The target is an ArnR1-like winged helix-turn-helix domain-containing protein from Thermoprotei.

Target sequence: MDKRSNSISIDLNVIFRILDVISDQQPHIVNEITAKAGLSKATAVKYIPLLELLGLVEIRGRKPKRVLITEKGLRIYTEMLKLYGLLGIQVP

Starting nanobody, numbered sequentially along the chain: QVQLVESGGGLVQAGGSLRLSCAASGSRHRFYEMGWYRQAPGKQRELVAAIDLFGNPKYADSVKGRFTLSRDNAKNTVYLQMNSLKPEDTAVYYCNVETPGSYWGQGTQVTVSS

Predicted structure:
């Protein structure tokens, strides 16, 4: 049994909820995103750096960190909206 | 829920201009595409122009160079500037918005006389 064969488990609904909060293309502080997206602090601390690594957000400053959606991030967000619409499921 | 308020249609002579507007509200999410379709009597509804969140428009070949689509994201409003109008542009023009789901306006008549 290969203990390292599993891929990183990524919850697309968490990604969507973060991108949805910042889809106005304005800077948002992390605590605001966490609250509006309905995330635990632990989840936000895990996912926001991941989104930066994937090129979906830019992070500016340090106290407070400000998160801005990138062009790639907005494109991914719109594709997720289209997918939810095609599936006929409620958007998280 | 989603509400669309269209304005700007009417009767105009060939070579004239009209500006259509459509203000959208009532979605919990962004309107990731907004635009206009038209339907002439006895014909299928066809895309006229649509614009995405990035501000990138797309146009039917028949209107390129004559029509200009723009959007104001703060107001969730899309504008279609129609110049050099021709009788073949005569149709009912429908606003369309895409958010989870596709939503349509009531339509506004554009009539271009020779």
């Amino acid at each position: 049994m290969d203990k390292r064969s599993n891929s990183i488990s990524i919850d697309l609904n968490v990604i969507f909820r973060i991108l949805d909060v910042i889809s106005d293309q304005q800077p948002h502080i992390v605590n605001e995103i966490t609250a509006k997206a309905g995330l635990s602090k632990a989840t936000a601390v895990k996912y926001i750096p991941l989104l930066e690594l994937l090129g979906l957000v830019e992070i500016r400053g340090r106290k407070p960190k400000r998160v801005l959606i990138t062009e790639k991030g907005l494109r991914i967000y719109t594709e997720m909206l289209k997918l939810y619409g095609l599936l006929g499921i409620q958007v998280p | 829920q989603v509400q669309l308020v269209e304005s700007g249609g009417g009767l105009v002579q060939a070579g004239g201009s009209l500006r259509l507007s459509c203000a959208a509200s009532g979605s919990r999410h962004r309107f990731y595409e907004m635009g206009w379709y038209r339907q002439a009597p006895g014909k299928q509804r066809e895309l006229v122009a649509a614009i995405d969140l990035f501000g990138n428009p797309k146009y039917a070949d028949s209107v390129k160079g004559r029509f200009t689509l723009s959007r104001d994201n703060a107001k969730n409003t899309v504008y279609l500037q129609m110049n050099s109008l021709k009788p073949e542009d005569t149709a009912v023009y429908y606003c369309n918005v895409e958010t989870p789901g596709s939503y349509w306006g009531q339509g506004t008549q554009v009539t271009v006389s020779s």

Every structure and binding effect described here is a computational prediction, not a measurement.

## Mutant 1: H29Y/Y32D/F54K

H29Y and Y32D alter CDR1, and F54K alters CDR2. The parent, here the starting design, has no reliable pose, so the old residues have no assignable contacts. Predicted binding is reduced. The mutant is not reliably placed either, and the effects of the three substitutions cannot be separated.

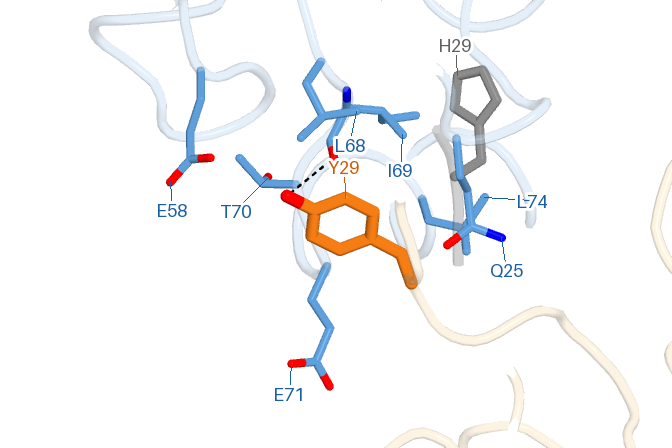
H29Y, with the old binder laid onto the new pose near target Q25, E71 and L74; old side chains are gray, new ones orange and target residues blue. Here and below, any dashes link polar atoms that lie close in one sampled model; the description keeps to bonds found in a majority of the models.

## Mutant 2: R30Y

R30Y exchanges a flexible, charged CDR1 side chain, whose partners are unknown, for an aromatic ring. The mutant is predicted to bind more weakly. Its placement remains uncertain, leaving no contacts to explain the loss.

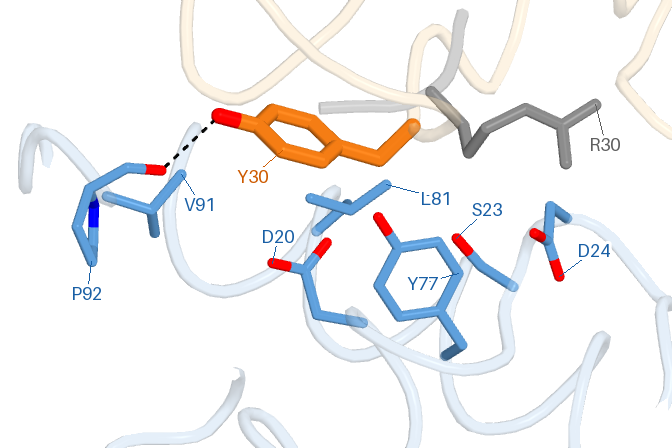
R30Y, with target D20, S23, D24 and Y77.

## Mutant 3: Y32I

Y32I puts a branched aliphatic residue in place of a CDR1 tyrosine with no established contacts. Predicted binding is essentially unchanged, and the parent is kept. With neither design docked convincingly, this says little about what the position needs.

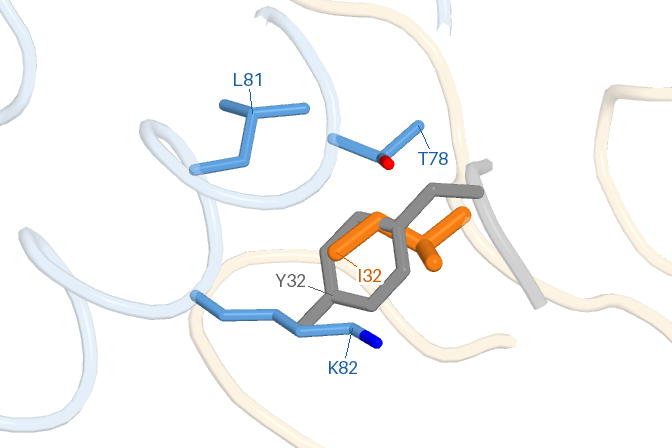
Y32I, with target T78, L81 and K82.

## Mutant 4: R30M/L53Y/F54Q

R30M removes a charge from CDR1, while L53Y/F54Q moves the CDR2 aromatic ring one position earlier and adds an amide. None of the old residues has known partners. The combination underperforms in silico. It too lacks a dependable pose, and no single substitution can be blamed.

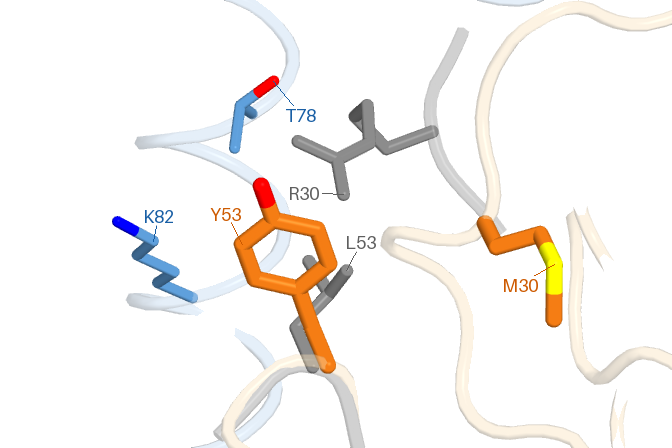
R30M and L53Y, with the old binder laid onto the new pose near target T78 and K82.

## Mutant 5: R30M

R30M now stands alone, replacing the unplaced CDR1 arginine with a flexible, neutral side chain. It is predicted to be tolerated but offers no gain or settled pose, so the parent stays. This suggests that the loss in mutant 4 involves L53Y, F54Q or their interplay with R30M.

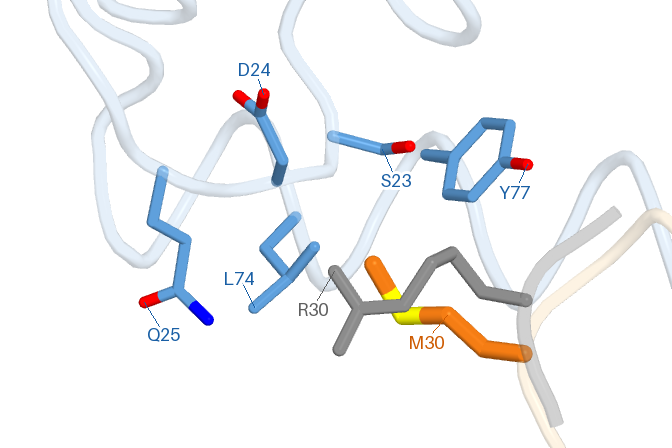
R30M, with target S23, D24, Q25, L74 and Y77.

## Mutant 6: P57T

P57T replaces a rigid CDR2 proline, again without assignable contacts, with a small polar residue. Predicted binding stays about level. Any added backbone freedom does not resolve the pose, and the substitution is not retained.

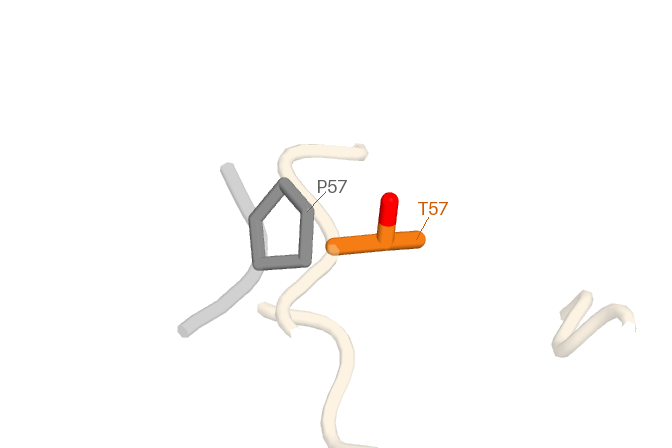
P57T, with no target residue close enough to be drawn.

## Mutant 7: F54I

F54I trades the CDR2 phenylalanine, which has no defined partners, for a more compact hydrophobic residue. Predicted binding is greatly improved, and this mutant becomes the parent.

A credible pose emerges, with I54 against target E71, L74 and R75. The leucine and the aliphatic stems of the two charged residues offer a small nonpolar patch, which plausibly suits isoleucine better than a broad, rigid ring.

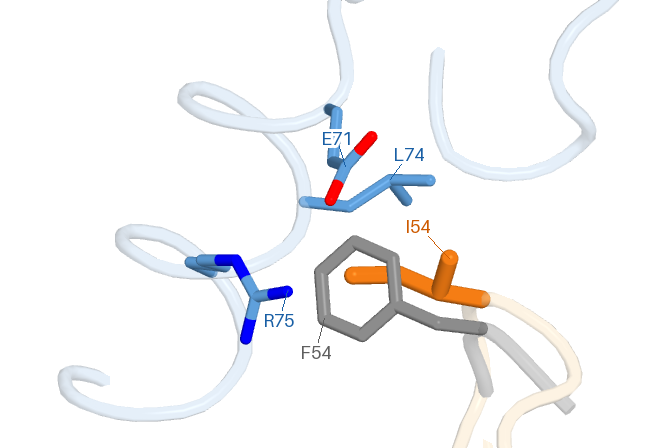
F54I, with target E71, L74 and R75.

## Mutant 8: R30S/L53R/I54L

R30S shortens a CDR1 residue that lies against target S23, D24 and Y77, hydrogen-bonding to S23 and, through its backbone, to Y77. In CDR2, L53R replaces a leucine resting on target L74 and Y77, and I54L reshapes the contact with E71, L74 and R75.

Together they are predicted to be severely damaging. The pose becomes unreliable. Placing a charge against the nonpolar L74/Y77 surface is a plausible cause, though this mutant does not isolate it.

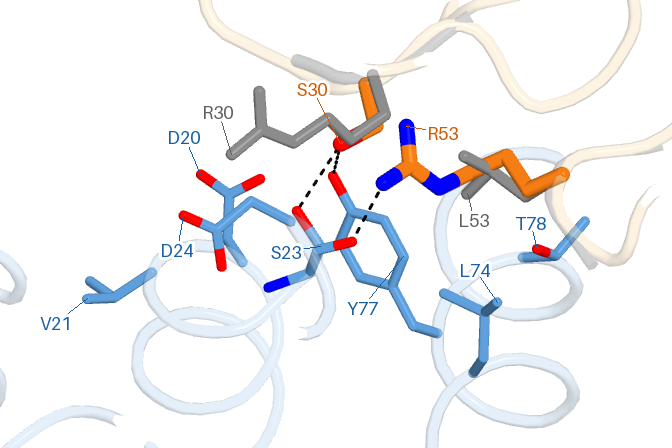
R30S and L53R, with target S23, D24, L74 and Y77.

## Mutant 9: H29G/R30S/P100A

H29G removes a CDR1 side chain that touches target F16 and L81 and hydrogen-bonds to D20. R30S shortens its neighbor at target S23, D24 and Y77, and P100A replaces a CDR3 proline resting on L81. The mutant is predicted to bind more tightly, and all three substitutions are carried forward.

S30 gives up D24 but hydrogen-bonds to both the side chain and backbone of target S23, while keeping the backbone bond to Y77. G29 only grazes target D20, S23 and Y77, and A100 brushes L81, Y84, G85 and V91. The backbone of binder L53 also gains a hydrogen bond to target Q25. Smaller residues may let the loops seat better, although the credit belongs to the set.

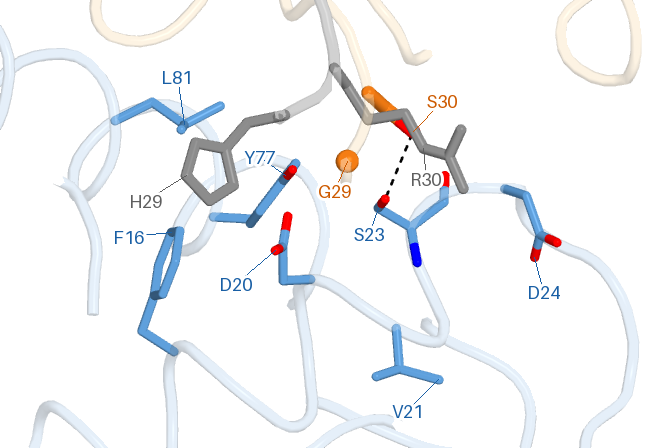
R30S and H29G, with target F16, D20, S23, Y77 and L81.

## Mutant 10: G29L/Y32F/L53Q

G29L adds bulk where CDR1 skims target D20, S23 and Y77. Y32F removes the hydroxyl from a ring lying on target T78, L81 and K82. L53Q makes polar the CDR2 residue that covers target L74 and Y77 and bonds through its backbone to Q25.

Predicted binding is sharply reduced, and the parent stays. No trustworthy pose remains. Crowding at position 29 or lost hydrophobic contact at 53 could be responsible, and Y32F cannot be judged separately.

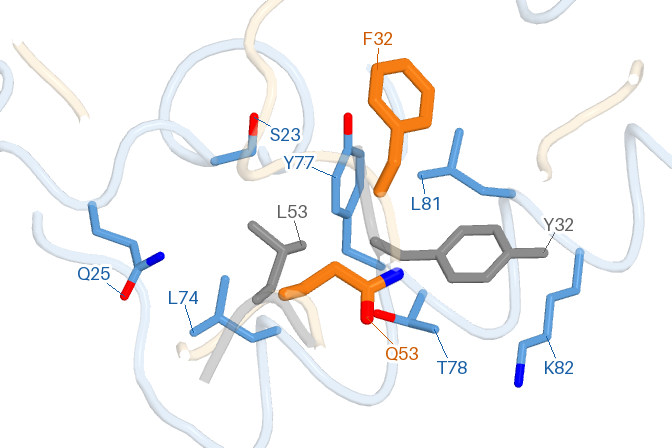
L53Q and Y32F, with the mutant laid onto the parent's pose near target L74, Y77, T78, L81 and K82.

## Mutant 11: T99Y

T99Y enlarges a CDR3 residue that only just reaches target L81. The substitution is predicted to strengthen binding, and it joins the parent.

Y99 lies against target L81 and V91 and hydrogen-bonds to D20. Tyrosine seems suited to this mixed site, with a ring for the hydrophobic residues and a hydroxyl for the carboxylate. Elsewhere, binder R28 settles against target R17, D20 and V21, while L53 and I54 lose contact with L74, and I54 also leaves R75.

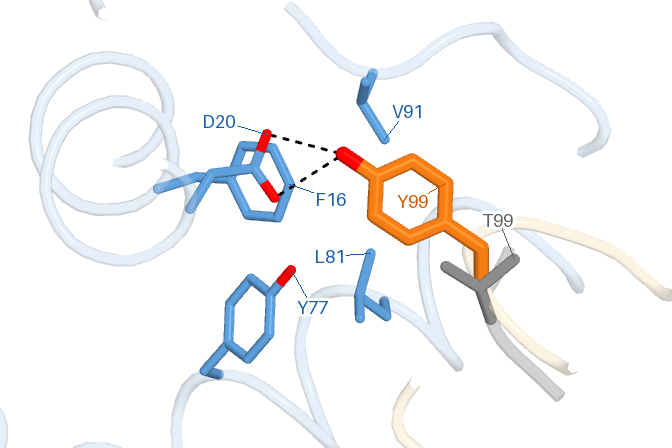
T99Y, with target D20, L81 and V91.

## Mutant 12: I54L

I54L moves the branch point of a CDR2 side chain that now touches only target E71. Predicted binding is about the same, so I54 stays.

L54 contacts target E71 and L74, while binder R28 loses R17. Either aliphatic isomer appears to fit. Since R30S and I54L have each now appeared without predicted harm, L53R is the leading suspect in mutant 8, although the backgrounds differ.

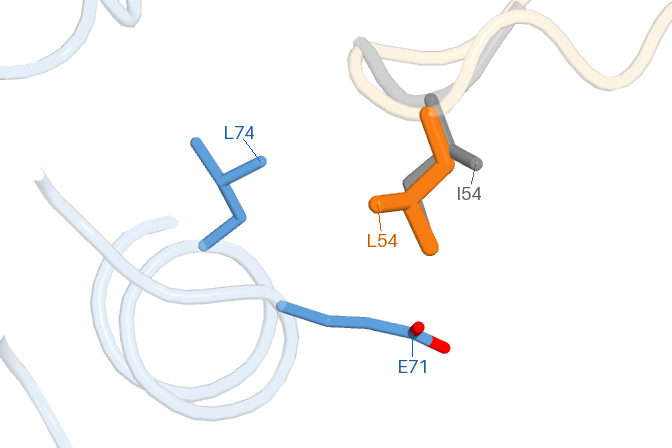
I54L, with target E71 and L74.

## Mutant 13: Y99N

Y99N substitutes a short amide for the CDR3 ring that touches target L81 and V91 and hydrogen-bonds to D20. The change is predicted to weaken binding and is not kept.

N99 retains only L81. Binder R28 loses its packing against target R17, D20 and V21, while L53 and I54 regain L74, largely reversing the shifts seen with T99Y. Like threonine, asparagine is probably too short to span D20 and V91.

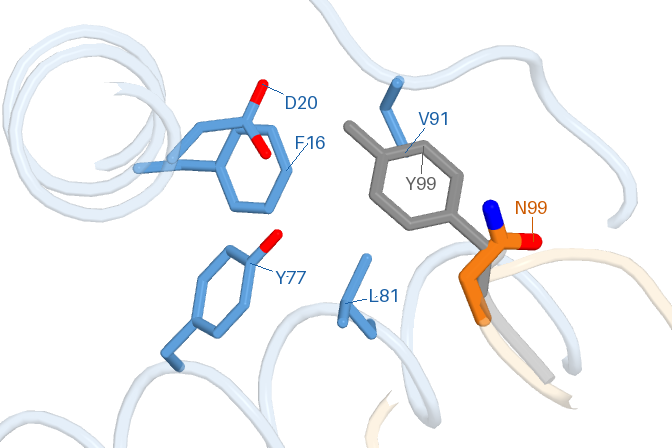
Y99N, with target D20, L81 and V91.

## Mutant 14: G101R

G101R adds a long, charged side chain to a CDR3 position in glancing contact with target G85. It is predicted to be tolerated, without benefit, and the parent keeps G101.

R101 finds no stable partner. Binder I54 regains target L74, and R28 again loses its packing against R17, D20 and V21. That loss carries no evident net cost here, which suggests that mutant 13 suffers mainly from losing the tyrosine's own contacts.

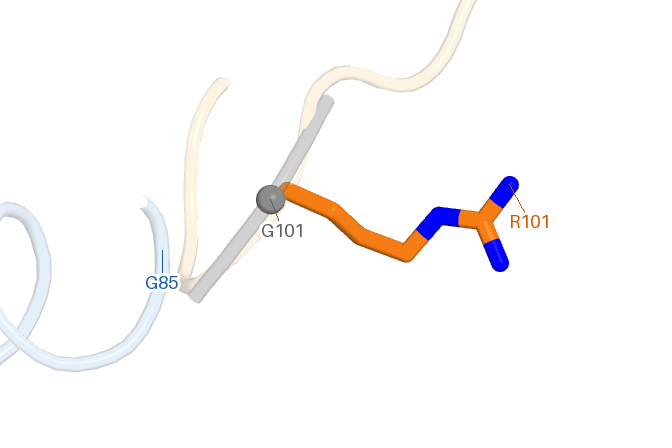
G101R, with target G85.

## Mutant 15: Y32T/Y99H/A100L

Y32T removes the CDR1 ring from target T78, L81 and K82. In CDR3, Y99H shortens the residue spanning target D20, L81 and V91, and A100L enlarges one that now rests on Y84.

The mutant falls far below the parent in silico. It has no dependable pose. Losing both tyrosines around target L81 is a reasonable explanation, but crowding by L100 could also contribute.

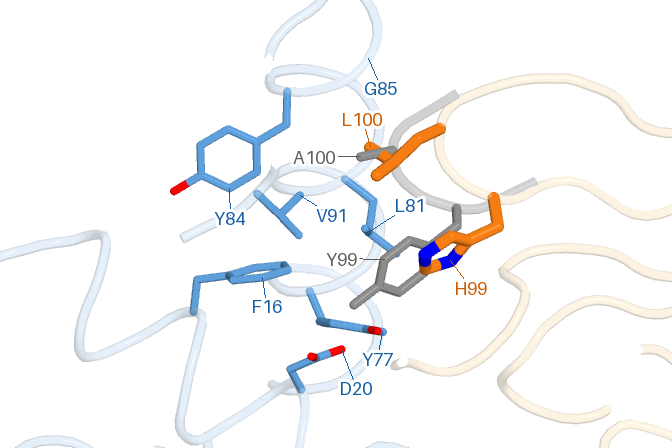
A100L and Y99H, with target D20, L81, Y84 and V91.

## Mutant 16: Y32N

Y32N alone replaces the CDR1 ring on target T78, L81 and K82 with a small polar group. The mutant is predicted to bind more weakly, so Y32 is retained.

N32 still touches T78 and L81 but no longer reaches K82. Binder I54 loses target E71, while L53 regains L74. This stretch of helix probably prefers a sizable nonpolar surface. That need not mean a ring, since Y32I was neutral, albeit in a parent with no reliable pose.

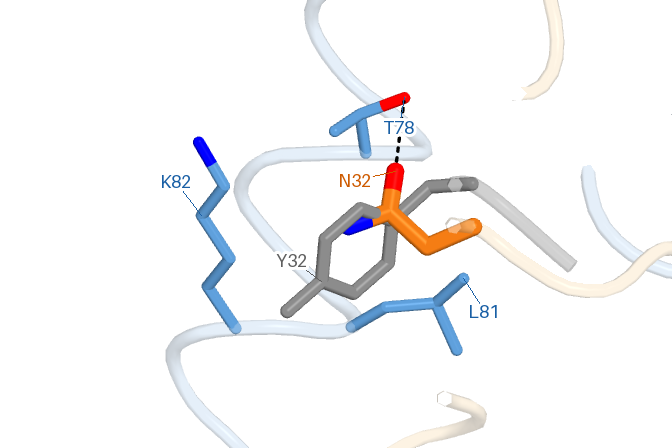
Y32N, with target T78, L81 and K82.

## Mutant 17: R28K/Y32Q/Y99I

R28K alters a CDR1 arginine that lies along target R17, D20 and V21, forms a salt bridge with D20 and hydrogen-bonds to the P92 backbone. Y32Q replaces the ring on target T78, L81 and K82, and Y99I replaces the CDR3 ring at D20, L81 and V91.

Predicted binding drops steeply, and the parent stands. The pose can no longer be trusted. Isoleucine cannot supply the side-chain hydrogen bond to D20, glutamine offers less nonpolar surface, and lysine keeps the charge but lacks arginine's hydrogen-bonding geometry. Any of these may contribute.

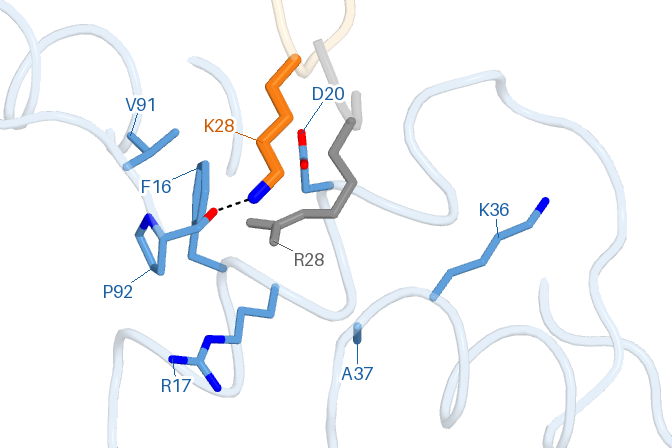
R28K, with target R17, D20 and P92.

## The best design

The best design is mutant 11, which carries H29G/R30S/F54I/T99Y/P100A. It has a confidently modelled interface and is predicted to bind far more tightly than the starting nanobody.

Final sequence: QVQLVESGGGLVQAGGSLRLSCAASGSRGSFYEMGWYRQAPGKQRELVAAIDLIGNPKYADSVKGRFTLSRDNAKNTVYLQMNSLKPEDTAVYYCNVEYAGSYWGQGTQVTVSS

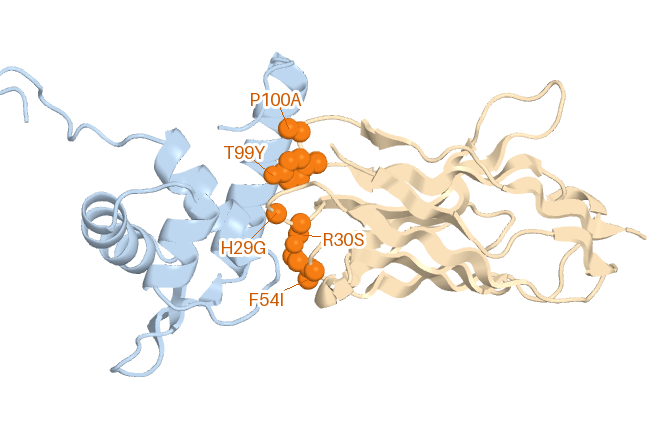
The final complex, with the target pale blue, the binder pale orange and side chains that differ from the start as orange spheres.

## What this target wants

The predictions favor a binder that covers the target helix from E71 to G85 with nonpolar side chains and meets D20 and S23 with hydrogen bonds. Tyrosines at binder positions 32 and 99 share target L81. Position 99 appears to need both reach and a polar tip, to touch V91 and bond to D20, while position 32 favors enough nonpolar bulk to extend from T78 to K82.

In CDR2, the predictions favor isoleucine or leucine at 54, beside target E71, and isoleucine is far ahead of the original phenylalanine. L53, on target Y77 with its backbone bonded to Q25, is worth keeping. Every mutant that replaces it underperforms in silico, though each carries other substitutions.

Small residues at 29, 30 and 100 are favored as a group. In the final model, the G29 backbone bonds to target D20, S30 bonds to S23 and Y77, and A100 rests on Y84. Binder R28 adds a salt bridge to D20 and a bond to the P92 backbone, but its individual value is untested.

The predictions argue against short polar residues at 32 and 99 and a return to phenylalanine at 54. More tentatively, they disfavor polar or charged residues at 53 and added bulk at 29, 30 or 100.